# Substitutions in a minibinder against a DUF7793 protein

The target was a DUF7793 domain-containing protein from uncultured Aureispira sp.

Target sequence: MEFETKEFMVRFLDERILIMKLKDSFKRVTKEGMIDCLEKMKELTDSNANSKAVIAHIVSLYVKKDVMRVFSDEPPHEAVRCSALVSASFIARNMAGIFLKMRKRFIPNDIPMQIFNTEEAALKWVYSILDSTP

Starting minibinder sequence: MEETPRDESQFYKRHAPSLINHLKKGDKKSAEKLYNDLVIVKQNLLDNGVEADYDFVDRILAKLKKEVKKAN

This is the structural model for those sequences.
């Protein structure tokens, strides 16, 4: 199933995997766009009792501080067991690694998070987490 | 387990050779794009308060800018 938000497209796969990506017409994420996306993801997460995973595509090399604080100021939804970040860009993946290290300083007991080159690789990892623990 | 801080200025050491390689191949367009991307990443790190040796970053970026200009 595919859902359109203000700035993001959200896919809900297998009733447990939320895949988010900034729409092609946008160059960067705004705070309002991120909040809107997270509200849709919460609605889908709450739609059933399955454990969830998030796959987020990285399409921008610039993240405004107010957008970044949305992640650091809100704990992950309790049903979300892991999150994957995806980009084919080596520079984007290395940049994401820097910000994941920063997030861990604010949320030290966070869920597993990993960075992947492709959505296919992220899906394999996500399924390994969701299928290995009830 | 993932607790040791990394000097984020080393990011620029990792990407500088890629830019030089583009220039050696005559691919000015890719070199210019990578340079611009590195500048954008620096601004992102600064605006988000990431600790790094920004004097070192600036020295690398200045050297890369000169190399891109020489290829024209």
């Amino acid at each position: 199933m595919e859902f359109e938000t203000k700035e993001f497209m959200v896919r809900f796969l297998d009733e447990r995997i939320l895949i988010m990506k900034l729409k092609d017409s946008f160059k960067r994420v705004t705070k309002e766009g991120m909040i809107d996306c997270l509200e849709k993801m919460k609605e889908l997460t709450d739609s059933n009792a399955n454990s969830k995973a998030v796959i987020a595509h990285i399409v921008s090399l610039y993240v405004k501080k107010d957008v970044m604080r949305v992640f650091s100021d809100e704990p992950p939804h309790e049903a979300v067991r892991c999150s994957a970040l995806v980009s084919a860009s080596f520079i984007a993946r290395n940049m994401a690694g820097i910000f994941l290290k920063m997030r861990k300083r604010f949320i030290p007991n966070d869920i597993p998070m990993q960075i992947f080159n492709t959505e296919e690789a992220a899906l394999k990892w996500v399924y390994s987490i969701l299928d290995s623990t009830p | 387990m993932e607790e040791t801080p990394r000097d984020e200025s080393q990011f620029y050491k990792r990407h500088a050779p890629s830019l030089i390689n583009h220039l050696k191949k005559g691919d000015k367009k890719s070199a210019e794009k990578l340079y611009n991307d590195l500048v954008i990443v620096k601004q992102n790190l600064l605006d988000n308060g990431v600790e790094a040796d920004y004097d070192f970053v600036d020295r690398i970026l200045a050297k890369l800018k000169k190399e891109v200009k020489k290829a024209n």

All structures and changes in binding described here were predicted by computation, and none was measured.

1. Changing binder Asn44 to Arg, in helix 2, lowered predicted affinity. The asparagine had hydrogen-bonded to the backbone of target Leu61 and Val63 while resting against Tyr62 and Phe99. The mutant could not be placed reliably on the target, perhaps because arginine is too long to make the same bonds. The starting design remained the running best.

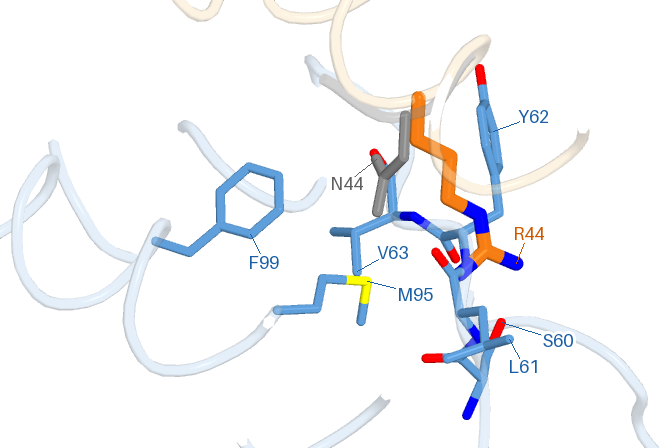
Asn44 to Arg, overlaid on the earlier pose, with the old side chain gray, the new one orange, and target residues including Leu61, Val63 and Phe99 blue. Here and below, any dashes link polar atoms that lie close in one sampled model; the text follows the consensus of the predictions, so the two can differ.

2. Asp47 to Tyr, further along binder helix 2, scored below the running best and was dropped. Aspartate had both touched and hydrogen-bonded to target Tyr62. The mutant's pose was uncertain, but a bulky ring may have been a poor replacement for that compact acceptor.

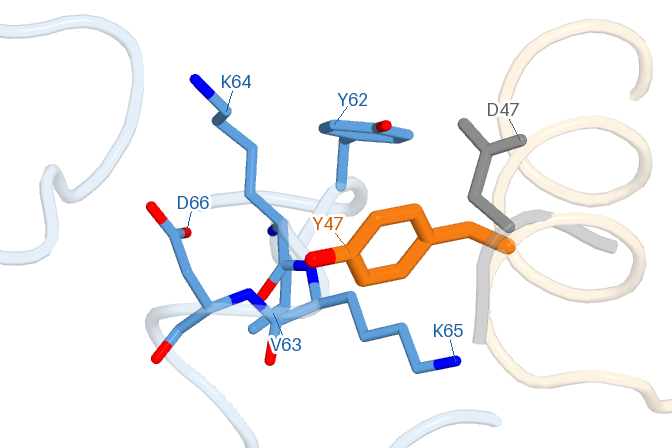
Asp47 to Tyr, overlaid on the earlier pose near target Tyr62, Lys64 and Lys65.

3. Ser18 to Ile, in binder helix 1, was favored by the calculation. Serine had made no lasting contact, whereas isoleucine reached target Phe90, plausibly burying more of its hydrophobic ring. Elsewhere, binder Asp7 gained a salt bridge to target Lys101, while binder Glu8 lost contact with target Ile98 and binder Asn48 lost its bond to the target backbone. This mutant became the running best.

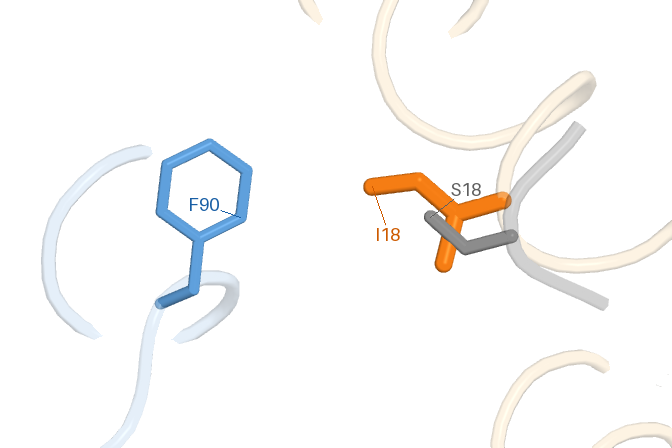
Ser18 to Ile beside target Phe90.

4. Asn44 to Asp scored far below the running best, in which this binder asparagine bonded to the backbone of target Leu61. No dependable pose emerged. Aspartate has nearly the same shape, so size was an unlikely cause. It carries a charge and cannot donate a hydrogen bond, which suggested that the site needed the neutral amide.

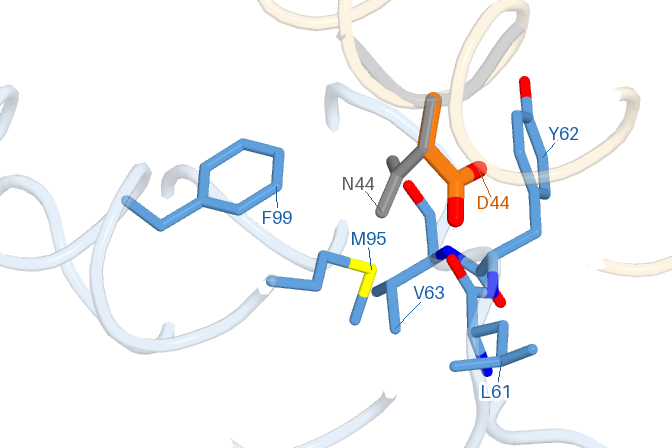
Asn44 to Asp, overlaid on the earlier pose near target Leu61, Tyr62 and Val63.

5. With Pro17 to Asp in binder helix 1 and Leu45 to Phe in helix 2, predicted affinity rose sharply. Leucine had touched only target Phe99, but phenylalanine lay against Met95, Ile98 and Phe99. Binder Asn48 also regained its bond to the backbone of target Val63. Position 17 had no consistent target contact before or after. Better filling of the hydrophobic patch was the likeliest explanation, although neither substitution was tested alone. Both were carried forward.

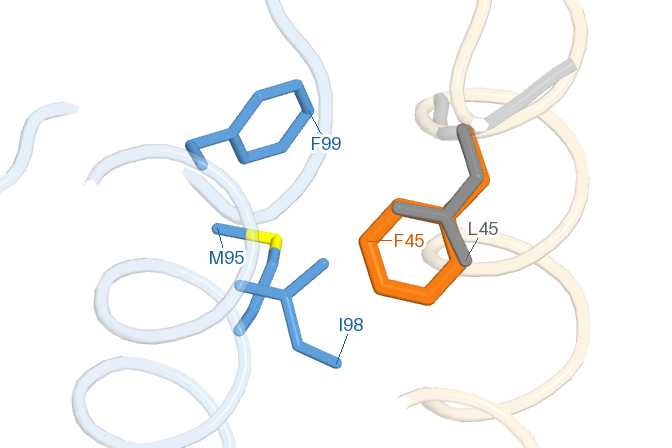
Leu45 to Phe with target Met95, Ile98 and Phe99.

6. The calculation strongly disfavored binder Phe45 to Arg, so phenylalanine stayed. Its ring had covered target Met95, Ile98 and Phe99, none of which offers a countercharge to arginine. The mutant had no convincing bound arrangement, consistent with the cost of burying a charge among nonpolar side chains.

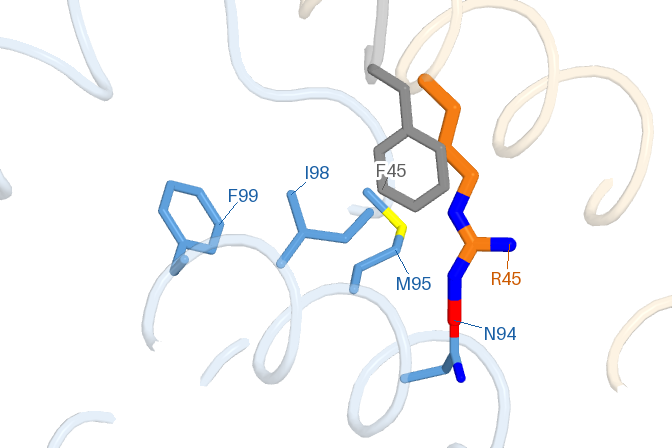
Phe45 to Arg with target Asn94, Met95, Ile98 and Phe99.

7. Leu38 to Phe, in binder helix 2, brought a large fall in predicted affinity and was discarded. Leucine had rested on target Ile91, and the new contacts could not be established. The same exchange had accompanied a gain at position 45, but here there may have been no room for a rigid ring.

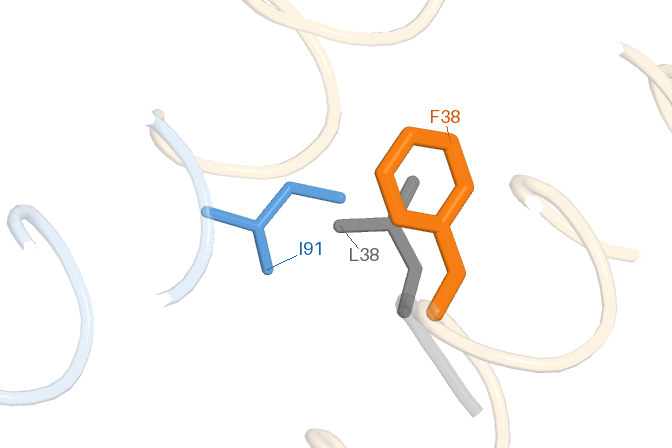
Leu38 to Phe beside target Ile91.

8. Arg14 to Val in binder helix 1, combined with Asp37 to Thr in helix 2, scored far below the running best. Arginine had lain against target Phe90 and hydrogen-bonded to Asn94, while aspartate had touched target Leu61. The mutant's placement was unreliable. Valine cannot make that bond, and both new residues are beta-branched, which tends to weaken helices, so either could have contributed.

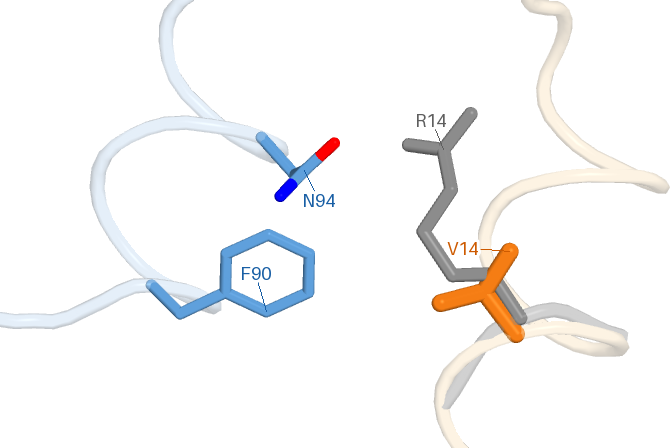
Arg14 to Val with target Phe90 and Asn94.

9. Binder Asn44 to Phe was heavily disfavored by the calculation. Asparagine had bonded to the backbone of target Leu61 and Val63, next to Tyr62 and Phe99. Those aromatic neighbors might seem to invite a ring, but phenylalanine has no polar group for the backbone, and the model found no trustworthy pose.

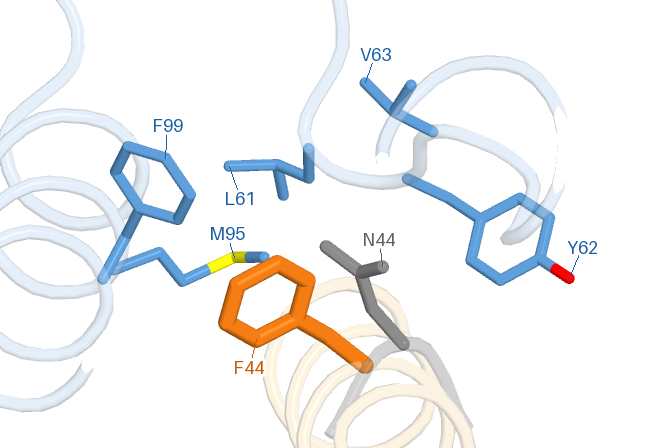
Asn44 to Phe among target Leu61, Tyr62, Val63 and Phe99.

10. With binder Asn44 to Tyr, predicted affinity fell steeply and the binding geometry was again unresolved. Tyrosine can hydrogen-bond, but its hydroxyl probably sat too far out to replace the amide's bonds to target Leu61 and Val63. Asn44 was kept.

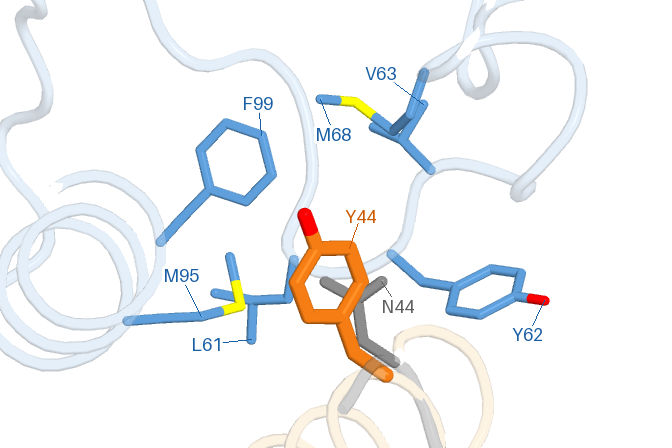
Asn44 to Tyr among target Leu61, Tyr62, Val63 and Met68.

11. Gln43 to Asn and Asn48 to Leu, both in binder helix 2, together scored far below the running best. The shorter Asn43 only grazed target Tyr62, where glutamine had packed. Leu48 kept contact with target Met68 and Phe99 and added Lys65, but gave up the backbone bond to Val63. Binder Asn44 now leaned on target Val63, losing its bond to Leu61 and its packing against Leu61 and Phe99. The new contacts apparently could not repay these losses, though the two substitutions' effects were not separated.

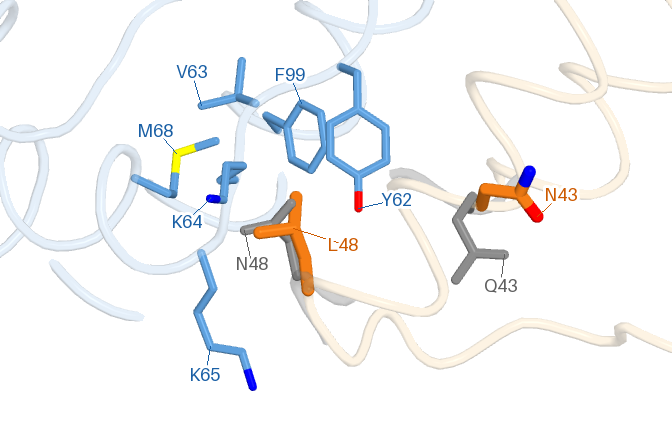
Gln43 to Asn and Asn48 to Leu with target Tyr62, Val63, Lys65, Met68 and Phe99.

12. Pairing Phe11 to Tyr in binder helix 1 with Asp37 to Leu in helix 2 greatly reduced predicted affinity, and neither was kept. Phenylalanine had nestled among target Ile91, Asn94, Met95 and Ile98, and aspartate had met target Leu61. Without a credible pose, the contacts could not show which change mattered.

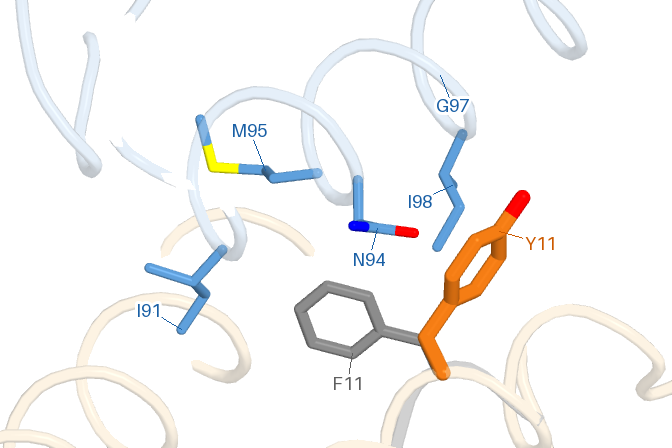
Phe11 to Tyr, overlaid on the earlier pose near target Ile91, Asn94, Met95 and Ile98.

13. His15 to Val, in binder helix 1, scored far below the running best. Valine still touched target Phe90 and Ile91 but no longer reached Asn94. Other binder residues lost target contacts too: Phe11 with Met95, Leu38 with Ile91, and Arg14 its hydrogen bond to Asn94. Histidine therefore seemed to help seat its neighbors.

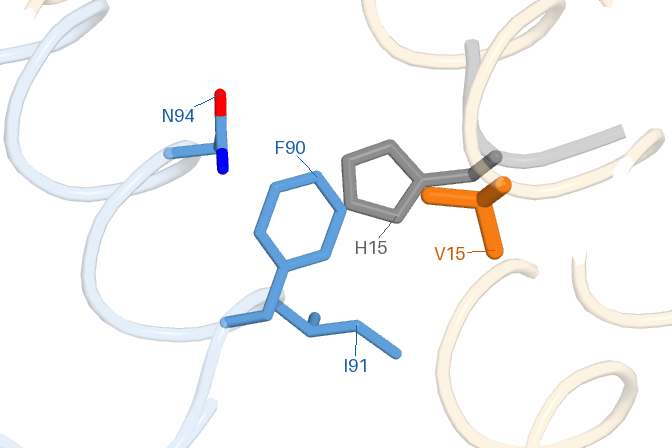
His15 to Val with target Phe90, Ile91 and Asn94.

14. Asp7 to Pro in binder helix 1, together with Asp47 to Pro in helix 2, was strongly disfavored by the calculation. The aspartates had supplied a salt bridge to target Lys101 and a hydrogen bond to target Tyr62, respectively. The complex could not be modelled with confidence. Proline's side chain can make neither interaction and often disrupts helices, so either site could have been responsible.

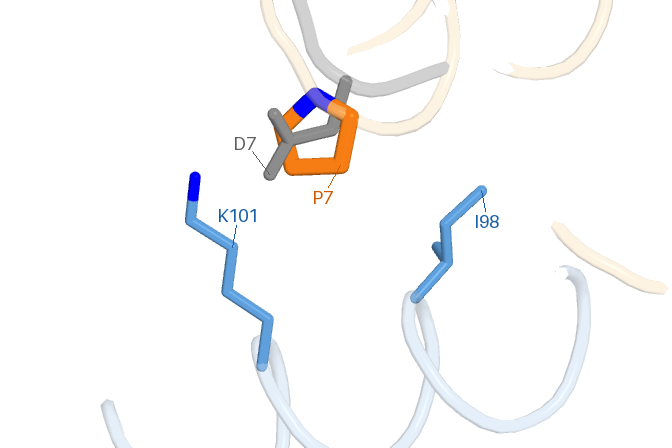
Asp7 to Pro, overlaid on the earlier pose near target Ile98 and Lys101.

15. Binder Phe11 to Tyr, on its own, scored far below the running best. Tyrosine gained a hydrogen bond to the backbone of target Ile91 and still touched Asn94 and Met95, but stopped packing against Ile91 and Ile98. Accommodating the hydroxyl probably shifted the ring out of its hydrophobic seat. This substitution could thus have sufficed to explain mutant 12.

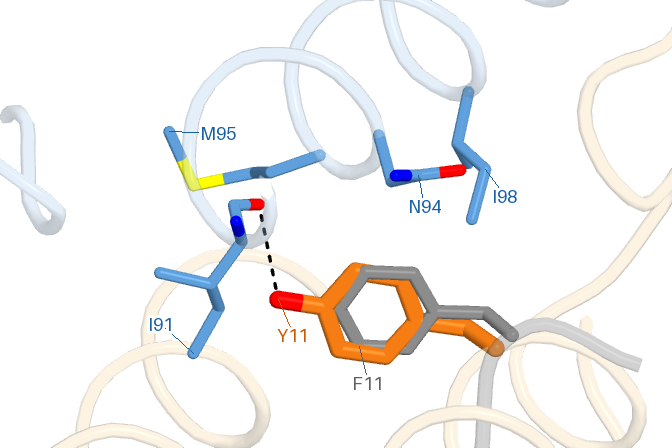
Phe11 to Tyr with target Ile91, Asn94, Met95 and Ile98.

16. Glu8 to Val, in binder helix 1, raised predicted affinity and was kept. In the running best, glutamate touched target Ile98, and valine did the same, so the contacts alone did not explain the gain. A nonpolar side chain may simply have suited isoleucine better than a charged one.

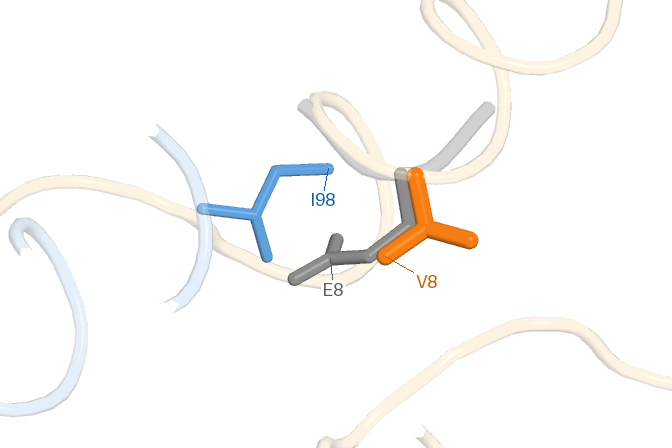
Glu8 to Val beside target Ile98.

The best design overall was mutant 16, which carried Glu8 to Val, Pro17 to Asp, Ser18 to Ile and Leu45 to Phe. It scored far above the start, and its interface was predicted with confidence.

Final sequence: MEETPRDVSQFYKRHADILINHLKKGDKKSAEKLYNDLVIVKQNFLDNGVEADYDFVDRILAKLKKEVKKAN

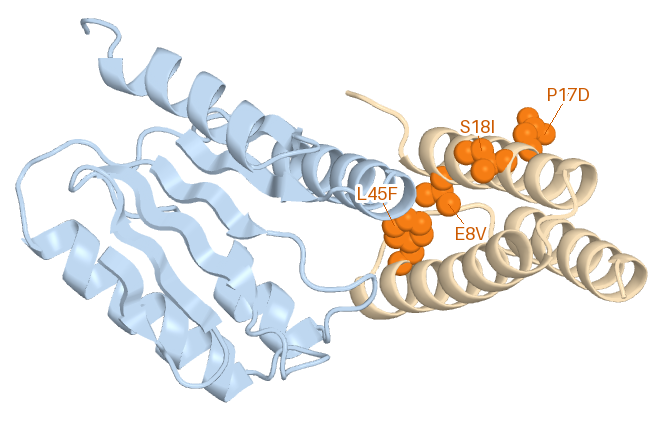
The final complex, with the target pale blue, the binder pale orange, and side chains that differ from the start as orange spheres.

Taken together, the predictions favored a binder that covered the target's hydrophobic helical surface with well-fitted nonpolar side chains. Binder Phe11 and Phe45 lay across the patch formed by target Ile91, Met95, Ile98 and Phe99, supported by binder Leu38 and the unvaried Val41. At the edges, binder Ile18 met target Phe90 and binder Val8 met target Ile98.

The target's loop appeared to call for short polar side chains, with binder Asn44 and Asn48 bonding to its backbone and Asp47 to target Tyr62. The evidence was firmest for Asn44, where every replacement tried scored lower. On binder helix 1, the favored designs kept Arg14 and His15 against target Phe90 and Asn94, and Asp7 paired with target Lys101.

The predictions argued against arginine at binder position 45, a hydroxyl on the ring at 11, aromatic bulk at 38 or 47, and valine at 15. Prolines at 7 and 47, valine at 14 and leucine at 48 also appeared in disfavored mutants, though only as parts of pairs.